# Side-chain requirements of a minibinder for an actinomycete pyridoxamine 5'-phosphate oxidase domain

A site that mixes aromatic rings, charged side chains and strand backbone poses a chemical problem: a binder must cover the nonpolar surface without stranding polar groups away from water. Here the site belongs to a pyridoxamine 5'-phosphate oxidase N-terminal domain-containing protein from Actinomycetes, and its partner is a 78-residue minibinder. All structures and outcomes come from computed predictions of the interface, not from measurements.

Target sequence: MALSTSEREAFLAQPHIAALSVEAAPDRAPLVVPIWYQYAAGGRPWLLTGTSSRKLELIRAAGRFTLMVQTVEPSIRYVAVSGTVEGYEDGTREQLTEMAARYLPADKVAGYVDFAWDDHGPQTKVVMQPGQWVSSDLGSV

Starting binder sequence: GKVSWDDLSEEDKEAVKEAAREYFRDDIFDPSIAVSPRALDFAVDILEDVLEENPEGLTLDELARILASIIRFLMFNV

Structure prediction before any mutation:
Amino acid sequence: MALSTSEREAFLAQPHIAALSVEAAPDRAPLVVPIWYQYAAGGRPWLLTGTSSRKLELIRAAGRFTLMVQTVEPSIRYVAVSGTVEGYEDGTREQLTEMAARYLPADKVAGYVDFAWDDHGPQTKVVMQPGQWVSSDLGSV
Amino acid sequence: GKVSWDDLSEEDKEAVKEAAREYFRDDIFDPSIAVSPRALDFAVDILEDVLEENPEGLTLDELARILASIIRFLMFNV
Repeated sequence: MALSTSEREAFLAQPHIAALSVEAAPDRAPLVVPIWYQYAAGGRPWLLTGTSSRKLELIRAAGRFTLMVQTVEPSIRYVAVSGTVEGYEDGTREQLTEMAARYLPADKVAGYVDFAWDDHGPQTKVVMQPGQWVSSDLGSV
Repeated sequence: GKVSWDDLSEEDKEAVKEAAREYFRDDIFDPSIAVSPRALDFAVDILEDVLEENPEGLTLDELARILASIIRFLMFNV
């Protein structure tokens, strides 16, 4: 069954690891890779990725992308949101810290940011304007 | 029983780290990406927590594969 608006937004707000999907060349399958993202209900999803990454190159070329998240427990559920790029910003250390705090235990966040800020190179924040949602809940397991 | 990273000899620790680098290198889609010593140290810190929560006997190869998985998680989600 499809989720209500509040249910799908609440699910996306949880720190699931997303599948990022973005179109590639016309004769190639889309790029699909895992990614961290930030989202608060009613807001706009955003992600960080390397300024020179292949992911960002394809996002800029397409001007749009999809994030899909899913669980198998406590229920079999997924939410996908697609949208156009609302904007690009230079990524900051503070944004990387915010992102890491969603996915890592609190005592690991500072260590992660210290190595990642130096090792990953310049980052770009990409903000989605949400357009289309697809969701389903197939029941508890 | 319980397996702790600190129970390994320094020789075995280095072998695990080198094997993890080899698994990562074999899987990378961008050959310019290298695993820095800092990234390895952080991944080991996470590995220790994982081992404490899952106290089973593991081979050095199993440890290297788990460590490589942690590195991929940390490096490829941004």

Each design is compared with the parent sequence, the best one so far. Mutations are always in the binder.

## The second helix and the end of the third

The first design puts tyrosine in place of Phe42, a second-helix residue lying against target Lys108, Gly111, Tyr112 and Phe115. Predicted binding is essentially unchanged, and the parent sequence is kept. Of those partners, the tyrosine retains only Phe115, and binder Asp45 loses its salt bridge to target Lys108. New contacts elsewhere, including a hydrogen bond from the binder's Leu74 backbone to target His120, may compensate.

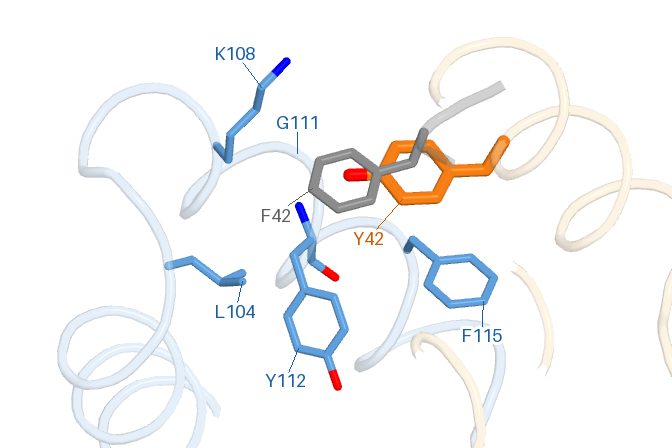
Tyrosine (orange) in place of binder Phe42 (gray), with target Leu104, Lys108, Gly111, Tyr112 and Phe115 in blue. Only one of the repeated predictions is pictured each time, with dashes for its possible hydrogen bonds; the description keeps to bonds found in a majority of the models.

Near the end of the third helix, alanine in place of Phe76 removes a ring that only grazes target Pro34 and Lys55. The mutation is expected to enhance affinity and is carried forward. The alanine rests against target Ile35, and binder Arg38 gains a salt bridge to target Asp119, although binder Asn77 loses its backbone pairing with target Trp36. Removing a bulky, little-used ring probably lets the helix settle against the target strand.

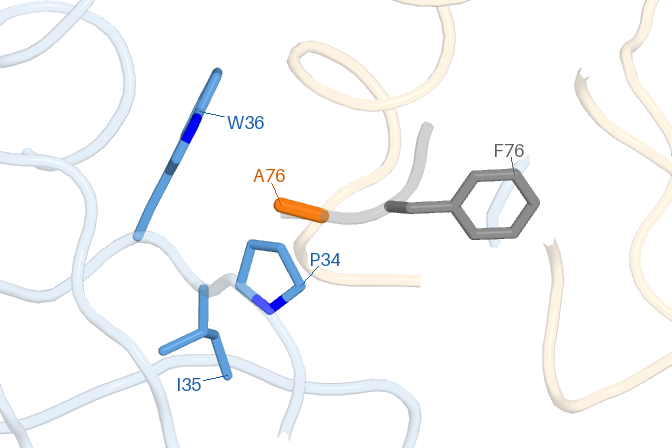
Alanine in place of binder Phe76, beside target Pro34, Ile35 and Trp36.

## The second helix and its preceding loop

The next design has histidine in place of Ser36, a loop residue hydrogen-bonded to target Asp119, and methionine in place of Ile46, which contacts target Lys108. Predicted binding is greatly reduced, and the binder can no longer be placed reliably. Histidine may fail to reproduce the short hydroxyl-to-carboxylate bond, but either mutation could be responsible.

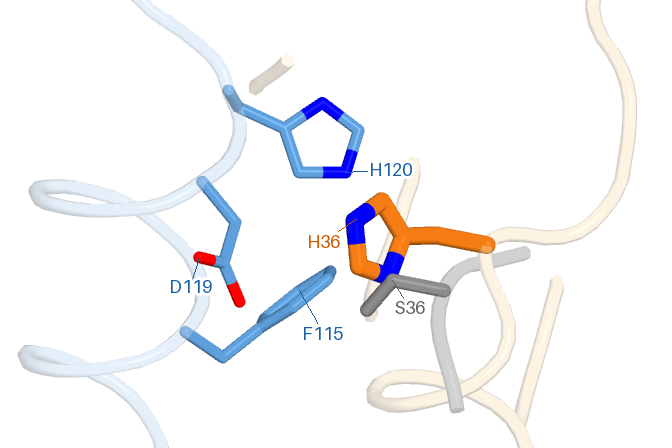
Histidine in place of binder Ser36, with target Phe115, Asp119 and His120.

Glutamine in place of Phe29, phenylalanine in place of Ala39 and methionine in place of Phe73 come together. In the parent sequence, Phe29 meets target Leu31 and Arg54, Ala39 faces target Phe115, and Phe73 sits among target Ile17, Trp36, Tyr103 and Leu104. This design is a far poorer predicted binder, with no dependable binding geometry. Crowding at position 39 and lost aromatic packing at position 73 are both plausible causes.

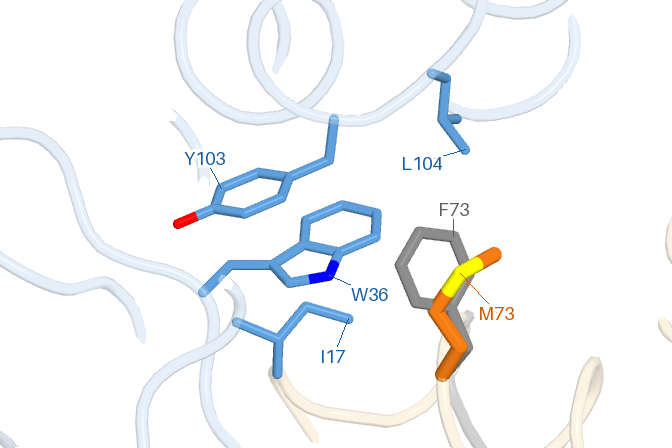
Methionine in place of binder Phe73, among target Ile17, Trp36, Tyr103 and Leu104.

Methionine in place of Ala39, on its own, lengthens the side chain facing target Phe115. It is predicted to impair binding. The methionine still touches that ring, but binder Asn77 loses hydrogen bonds to the backbone of target Trp36 and Gly50. Extra bulk on the second helix may shift the binder enough to loosen the end of the third.

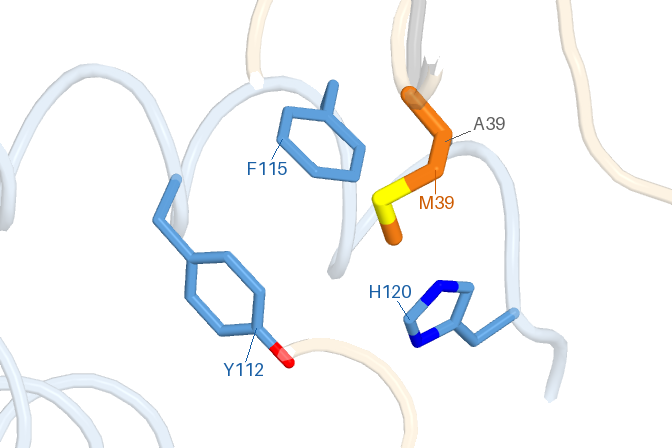
Methionine in place of binder Ala39, near target Tyr112, Phe115 and His120.

## The C-terminal tip and the contacts around it

Methionine in place of Asn77 replaces a residue that leans on target Trp36 and hydrogen-bonds to the backbone of both Trp36 and Gly50. By the model, this design is less likely to bind. The methionine reaches target Ile17, Pro34 and Ile35, and its backbone pairs with Trp36 instead of Gly50. Meanwhile, binder Arg38 loses its salt bridge to target Asp119, and binder Phe42 and Ile46 give up some packing. The added nonpolar contact seems to come at the expense of the second helix.

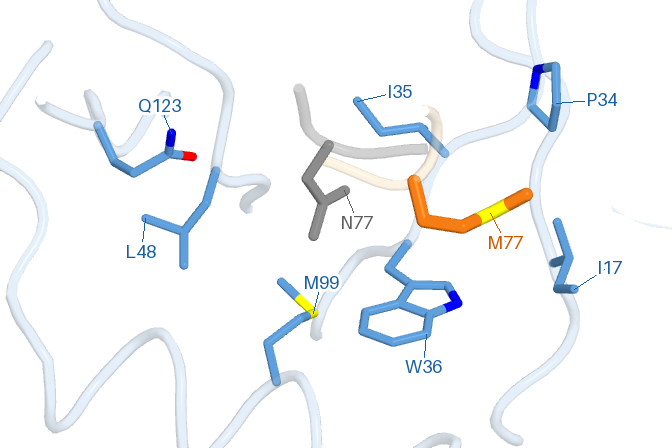
Methionine in place of binder Asn77, with target residues including Ile17, Pro34, Ile35 and Trp36.

Another design combines histidine in place of Phe29, threonine in place of Ile46 and glutamine in place of Asn77. On the target, the original residues contact Leu31 and Arg54, Lys108, and Trp36 and Gly50, respectively. The combination is expected to reduce affinity sharply, and no trustworthy complex emerges. Making two nonpolar contacts more polar while lengthening the amide could weaken several regions at once.

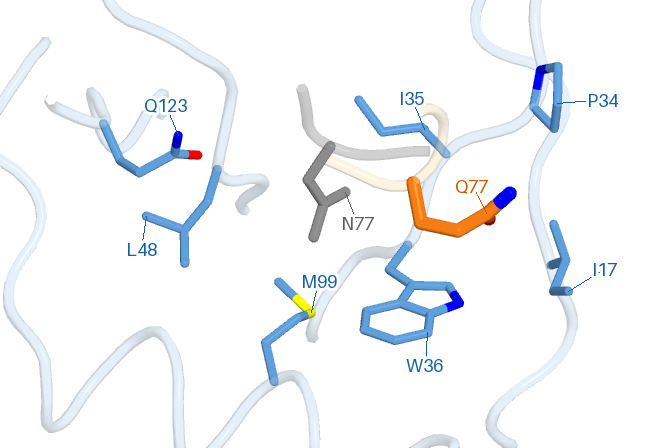
Glutamine in place of binder Asn77, with target residues including Trp36, Leu48 and Gln123.

Tyrosine in place of Phe29 is then joined by tyrosine in place of Arg38 and asparagine in place of Ala39. Phe29 lies against target Leu31 and Arg54, the other two touch target Phe115, and Arg38 also forms salt bridges with target Asp118 and Asp119. Predicted binding is much reduced, leaving the binder's position uncertain. Neutral tyrosine cannot replace those salt bridges, a likely cost that this design does not isolate.

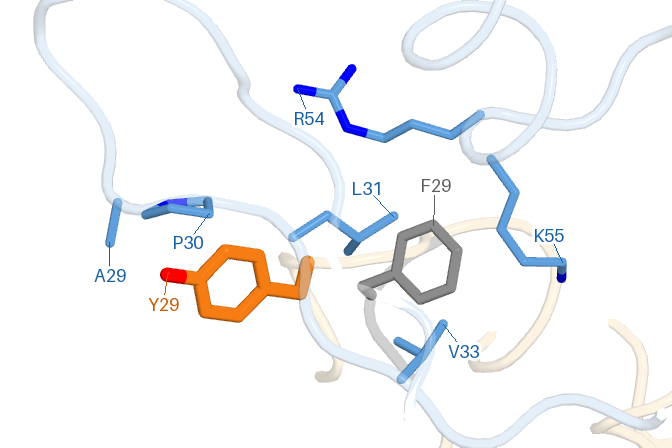
Tyrosine in place of binder Phe29, near target residues including Leu31, Val33 and Arg54.

Valine in place of Ala34 alters a loop position with no persistent target contact, while glycine in place of Asn77 removes the amide beside target Trp36. This design is a better predicted binder and becomes the parent sequence. The valine only brushes target His120, and the glycine makes faint contact with target Trp36, Leu48, Leu96 and Tyr112. However, binder Ala76 now pairs its backbone with target Trp36, and binder Val78 trades a backbone hydrogen bond to target Lys55 for one to Thr49. Glycine's small size and flexibility may let its neighbours fit better, though the valine could share the credit.

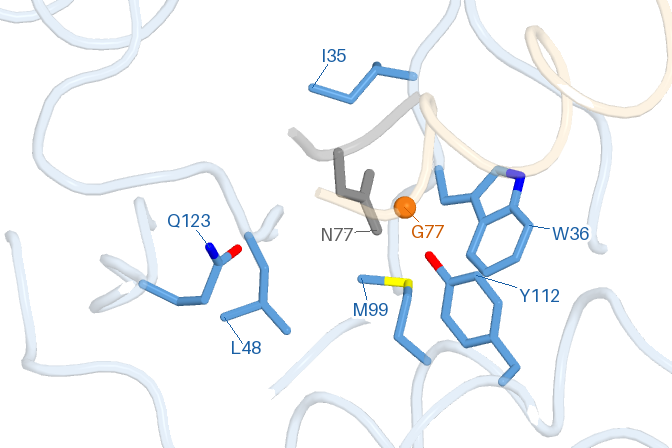
Glycine in place of binder Asn77, with target residues including Trp36, Leu48 and Tyr112.

Tryptophan in place of Ala39 and aspartate in place of Gly77 enlarge two small residues, one against target Phe115 and the other in light contact with target Trp36 and Leu48. The pair is predicted to impair binding severely, and the modelled arrangement is unreliable. The indole may not fit, and a carboxylate could be costly to bury among largely nonpolar neighbours.

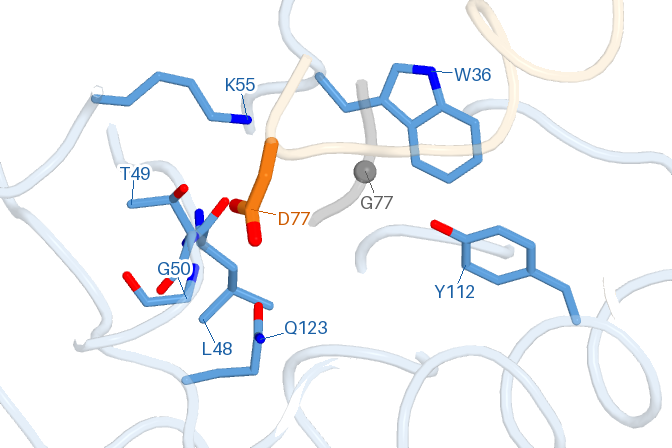
Aspartate in place of binder Gly77, overlaid on the parent sequence's pose, with target residues including Trp36, Leu48 and Tyr112.

## The face against the target's helices

Leucine in place of Ala39, opposite target Phe115, is paired with valine in place of Leu74, which meets target Tyr112 through packing and a backbone hydrogen bond. Predicted binding is reduced. Both new residues keep these contacts, and the binder's Gly77 backbone gains a hydrogen bond to target Tyr112, so the contacts do not explain the decline.

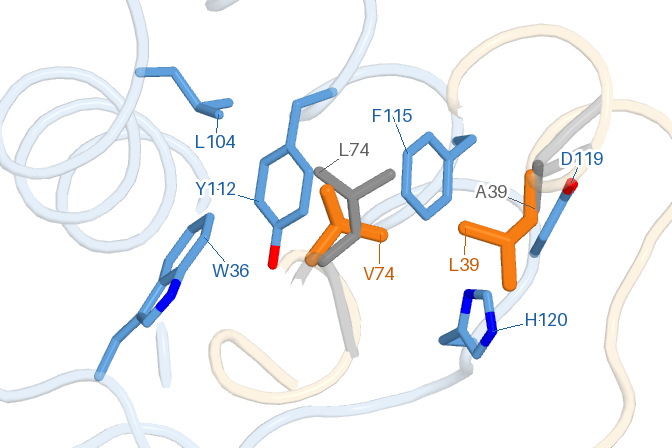
Valine in place of binder Leu74 and leucine in place of Ala39, with target residues including Tyr112 and Phe115.

The next design carries aspartate in place of Phe29, histidine in place of Asp49 and glutamate in place of Gly57. Phe29 now contacts target Leu31, Val33 and Arg54, Asp49 forms a salt bridge with target Lys108, and Gly57 has no lasting target partner. Predicted binding is improved, and all three mutations enter the parent sequence. The aspartate only skims target Arg54, and the other two make no regular contact. Nearby, binder Asp30 gains contact with target Ser53, and the backbone of binder Val34 hydrogen-bonds to target His120. The loop may be better seated, but no single mutation can be credited.

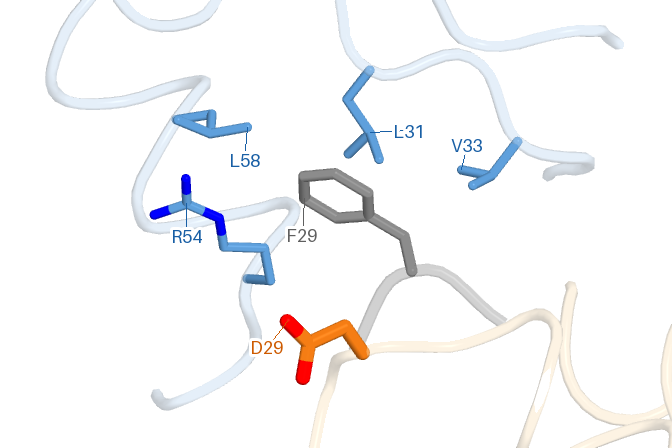
Aspartate in place of binder Phe29, with target Leu31, Val33, Arg54 and Leu58.

In this background, methionine in place of Ala39 again extends the residue touching target Phe115. The design is much less likely to bind, by the model. The contact with Phe115 persists and binder Asp45 gains packing against target Lys108, but the hydrogen bond from binder Val34 to target His120 disappears. As before, the longer side chain appears to disturb a hydrogen bond elsewhere.

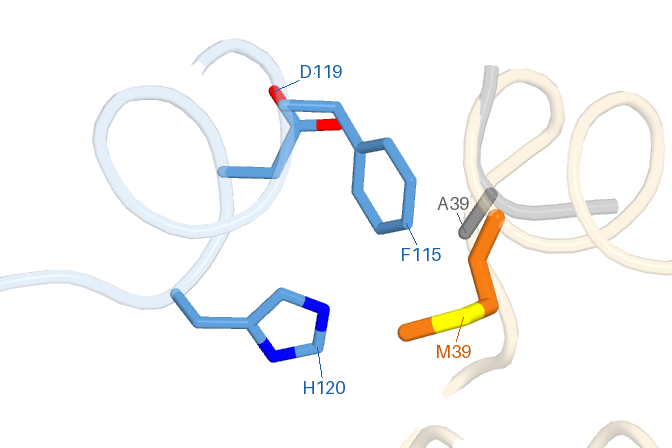
Methionine in place of binder Ala39, beside target Phe115, Asp119 and His120.

## The third helix and the loop near target His120

Glutamate in place of Asp29, tyrosine in place of Arg72 and lysine in place of Leu74 are introduced together. Asp29 and Arg72 have only marginal contact with target Arg54 and Pro34, respectively, whereas Leu74 rests on target Tyr112. These mutations are expected to reduce affinity greatly, and the binder finds no well-defined position. Placing a charge at the leucine's nonpolar contact is one possible cause.

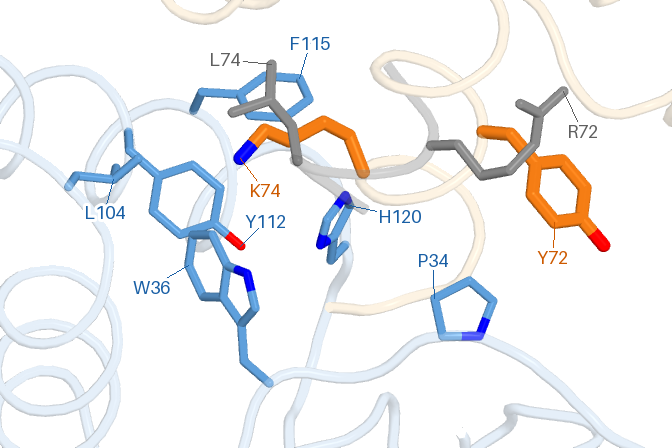
Lysine in place of binder Leu74 and tyrosine in place of Arg72, with target residues including Pro34, Trp36 and Tyr112.

Alanine in place of Ser36, tyrosine in place of Arg38 and glutamate in place of Leu74 change residues that engage target Asp119, target Phe115, Asp118 and Asp119, and target Tyr112, respectively. The result is a far poorer predicted binder whose contacts cannot be assigned with confidence. Removing partners for the target's aspartates while adding a negative charge is probably unfavorable, although the separate effects are unknown.

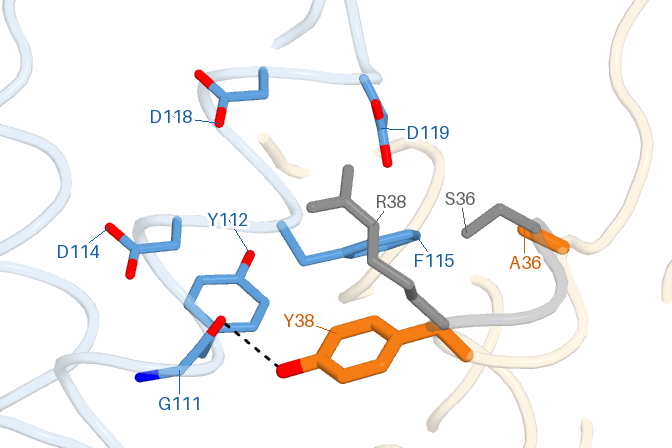
Tyrosine in place of binder Arg38 and alanine in place of Ser36, with target residues including Phe115, Asp118 and Asp119.

Asparagine in place of Ser32 accompanies leucine in place of Val78. Ser32 lightly touches target Ser52, Ser53, Arg54 and His120, while Val78 lies against target His120 and hydrogen-bonds through its backbone to Thr49 and Gly50. Predicted binding is strongly reduced. The asparagine makes no sustained contact, whereas the leucine keeps the valine's interactions and also reaches target Ala116. These modest changes offer no clear reason for so large a loss.

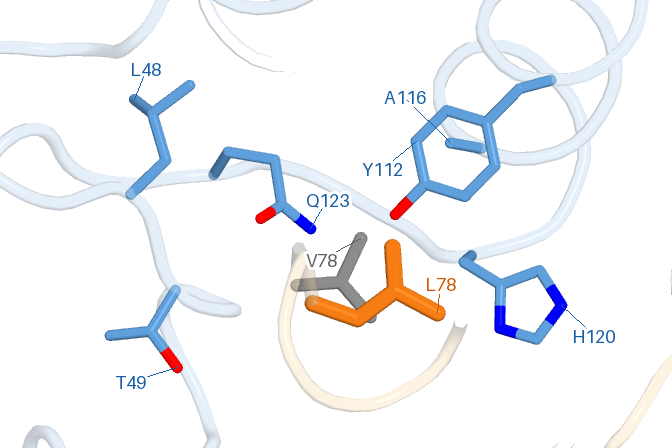
Leucine in place of binder Val78, with target residues including Thr49, Ala116 and His120.

## The whole interface

The best design overall, a far better predicted binder than the starting sequence, carries Asp29, Val34, His49, Glu57, Ala76 and Gly77. Its interface is modelled with confidence.

Final binder sequence: GKVSWDDLSEEDKEAVKEAAREYFRDDIDDPSIVVSPRALDFAVDILEHVLEENPEELTLDELARILASIIRFLMAGV

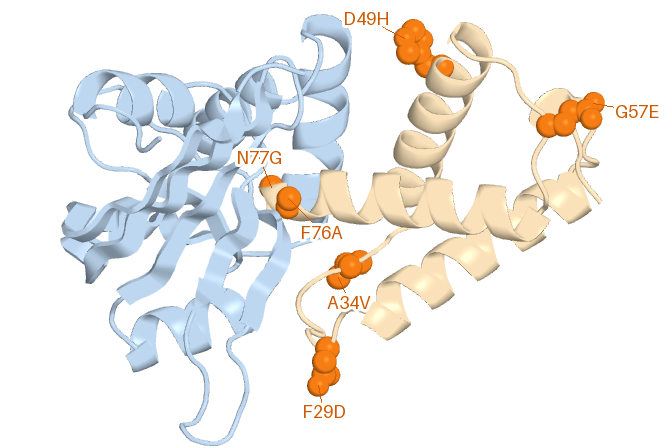
The final complex, with the target in pale blue, the binder in pale orange and side chains that differ from the start as orange spheres.

The predictions favor a nonpolar core with polar partners around it. Binder Phe42 covers the target helix from Lys108 to Phe115, Phe73 meets target Ile17, Trp36 and Leu104, and Leu74 meets target Tyr112. The hydroxyl of binder Ser36 and the positive charge of Arg38 complement the target's acidic Asp118–Asp119 pair, while binder Asp45 and Ile46 engage target Lys108. In the loop, binder Asp30 and the Val34 backbone hydrogen-bond to target Arg54 and His120, respectively.

The predictions also favor small residues where the binder approaches closely: alanine at 39 and 76 and, less certainly, glycine at 77. With these present, the backbone of binder Ala76 pairs with target Trp36, and that of Val78 bonds to target Thr49 and Gly50. The clearest things to avoid are added bulk at binder position 39, phenylalanine at 76 and methionine at 77. Charge at 74 and replacement of Ser36, Arg38, Ile46, Phe73 or Val78 are also disfavored, although that evidence comes only from combined mutations.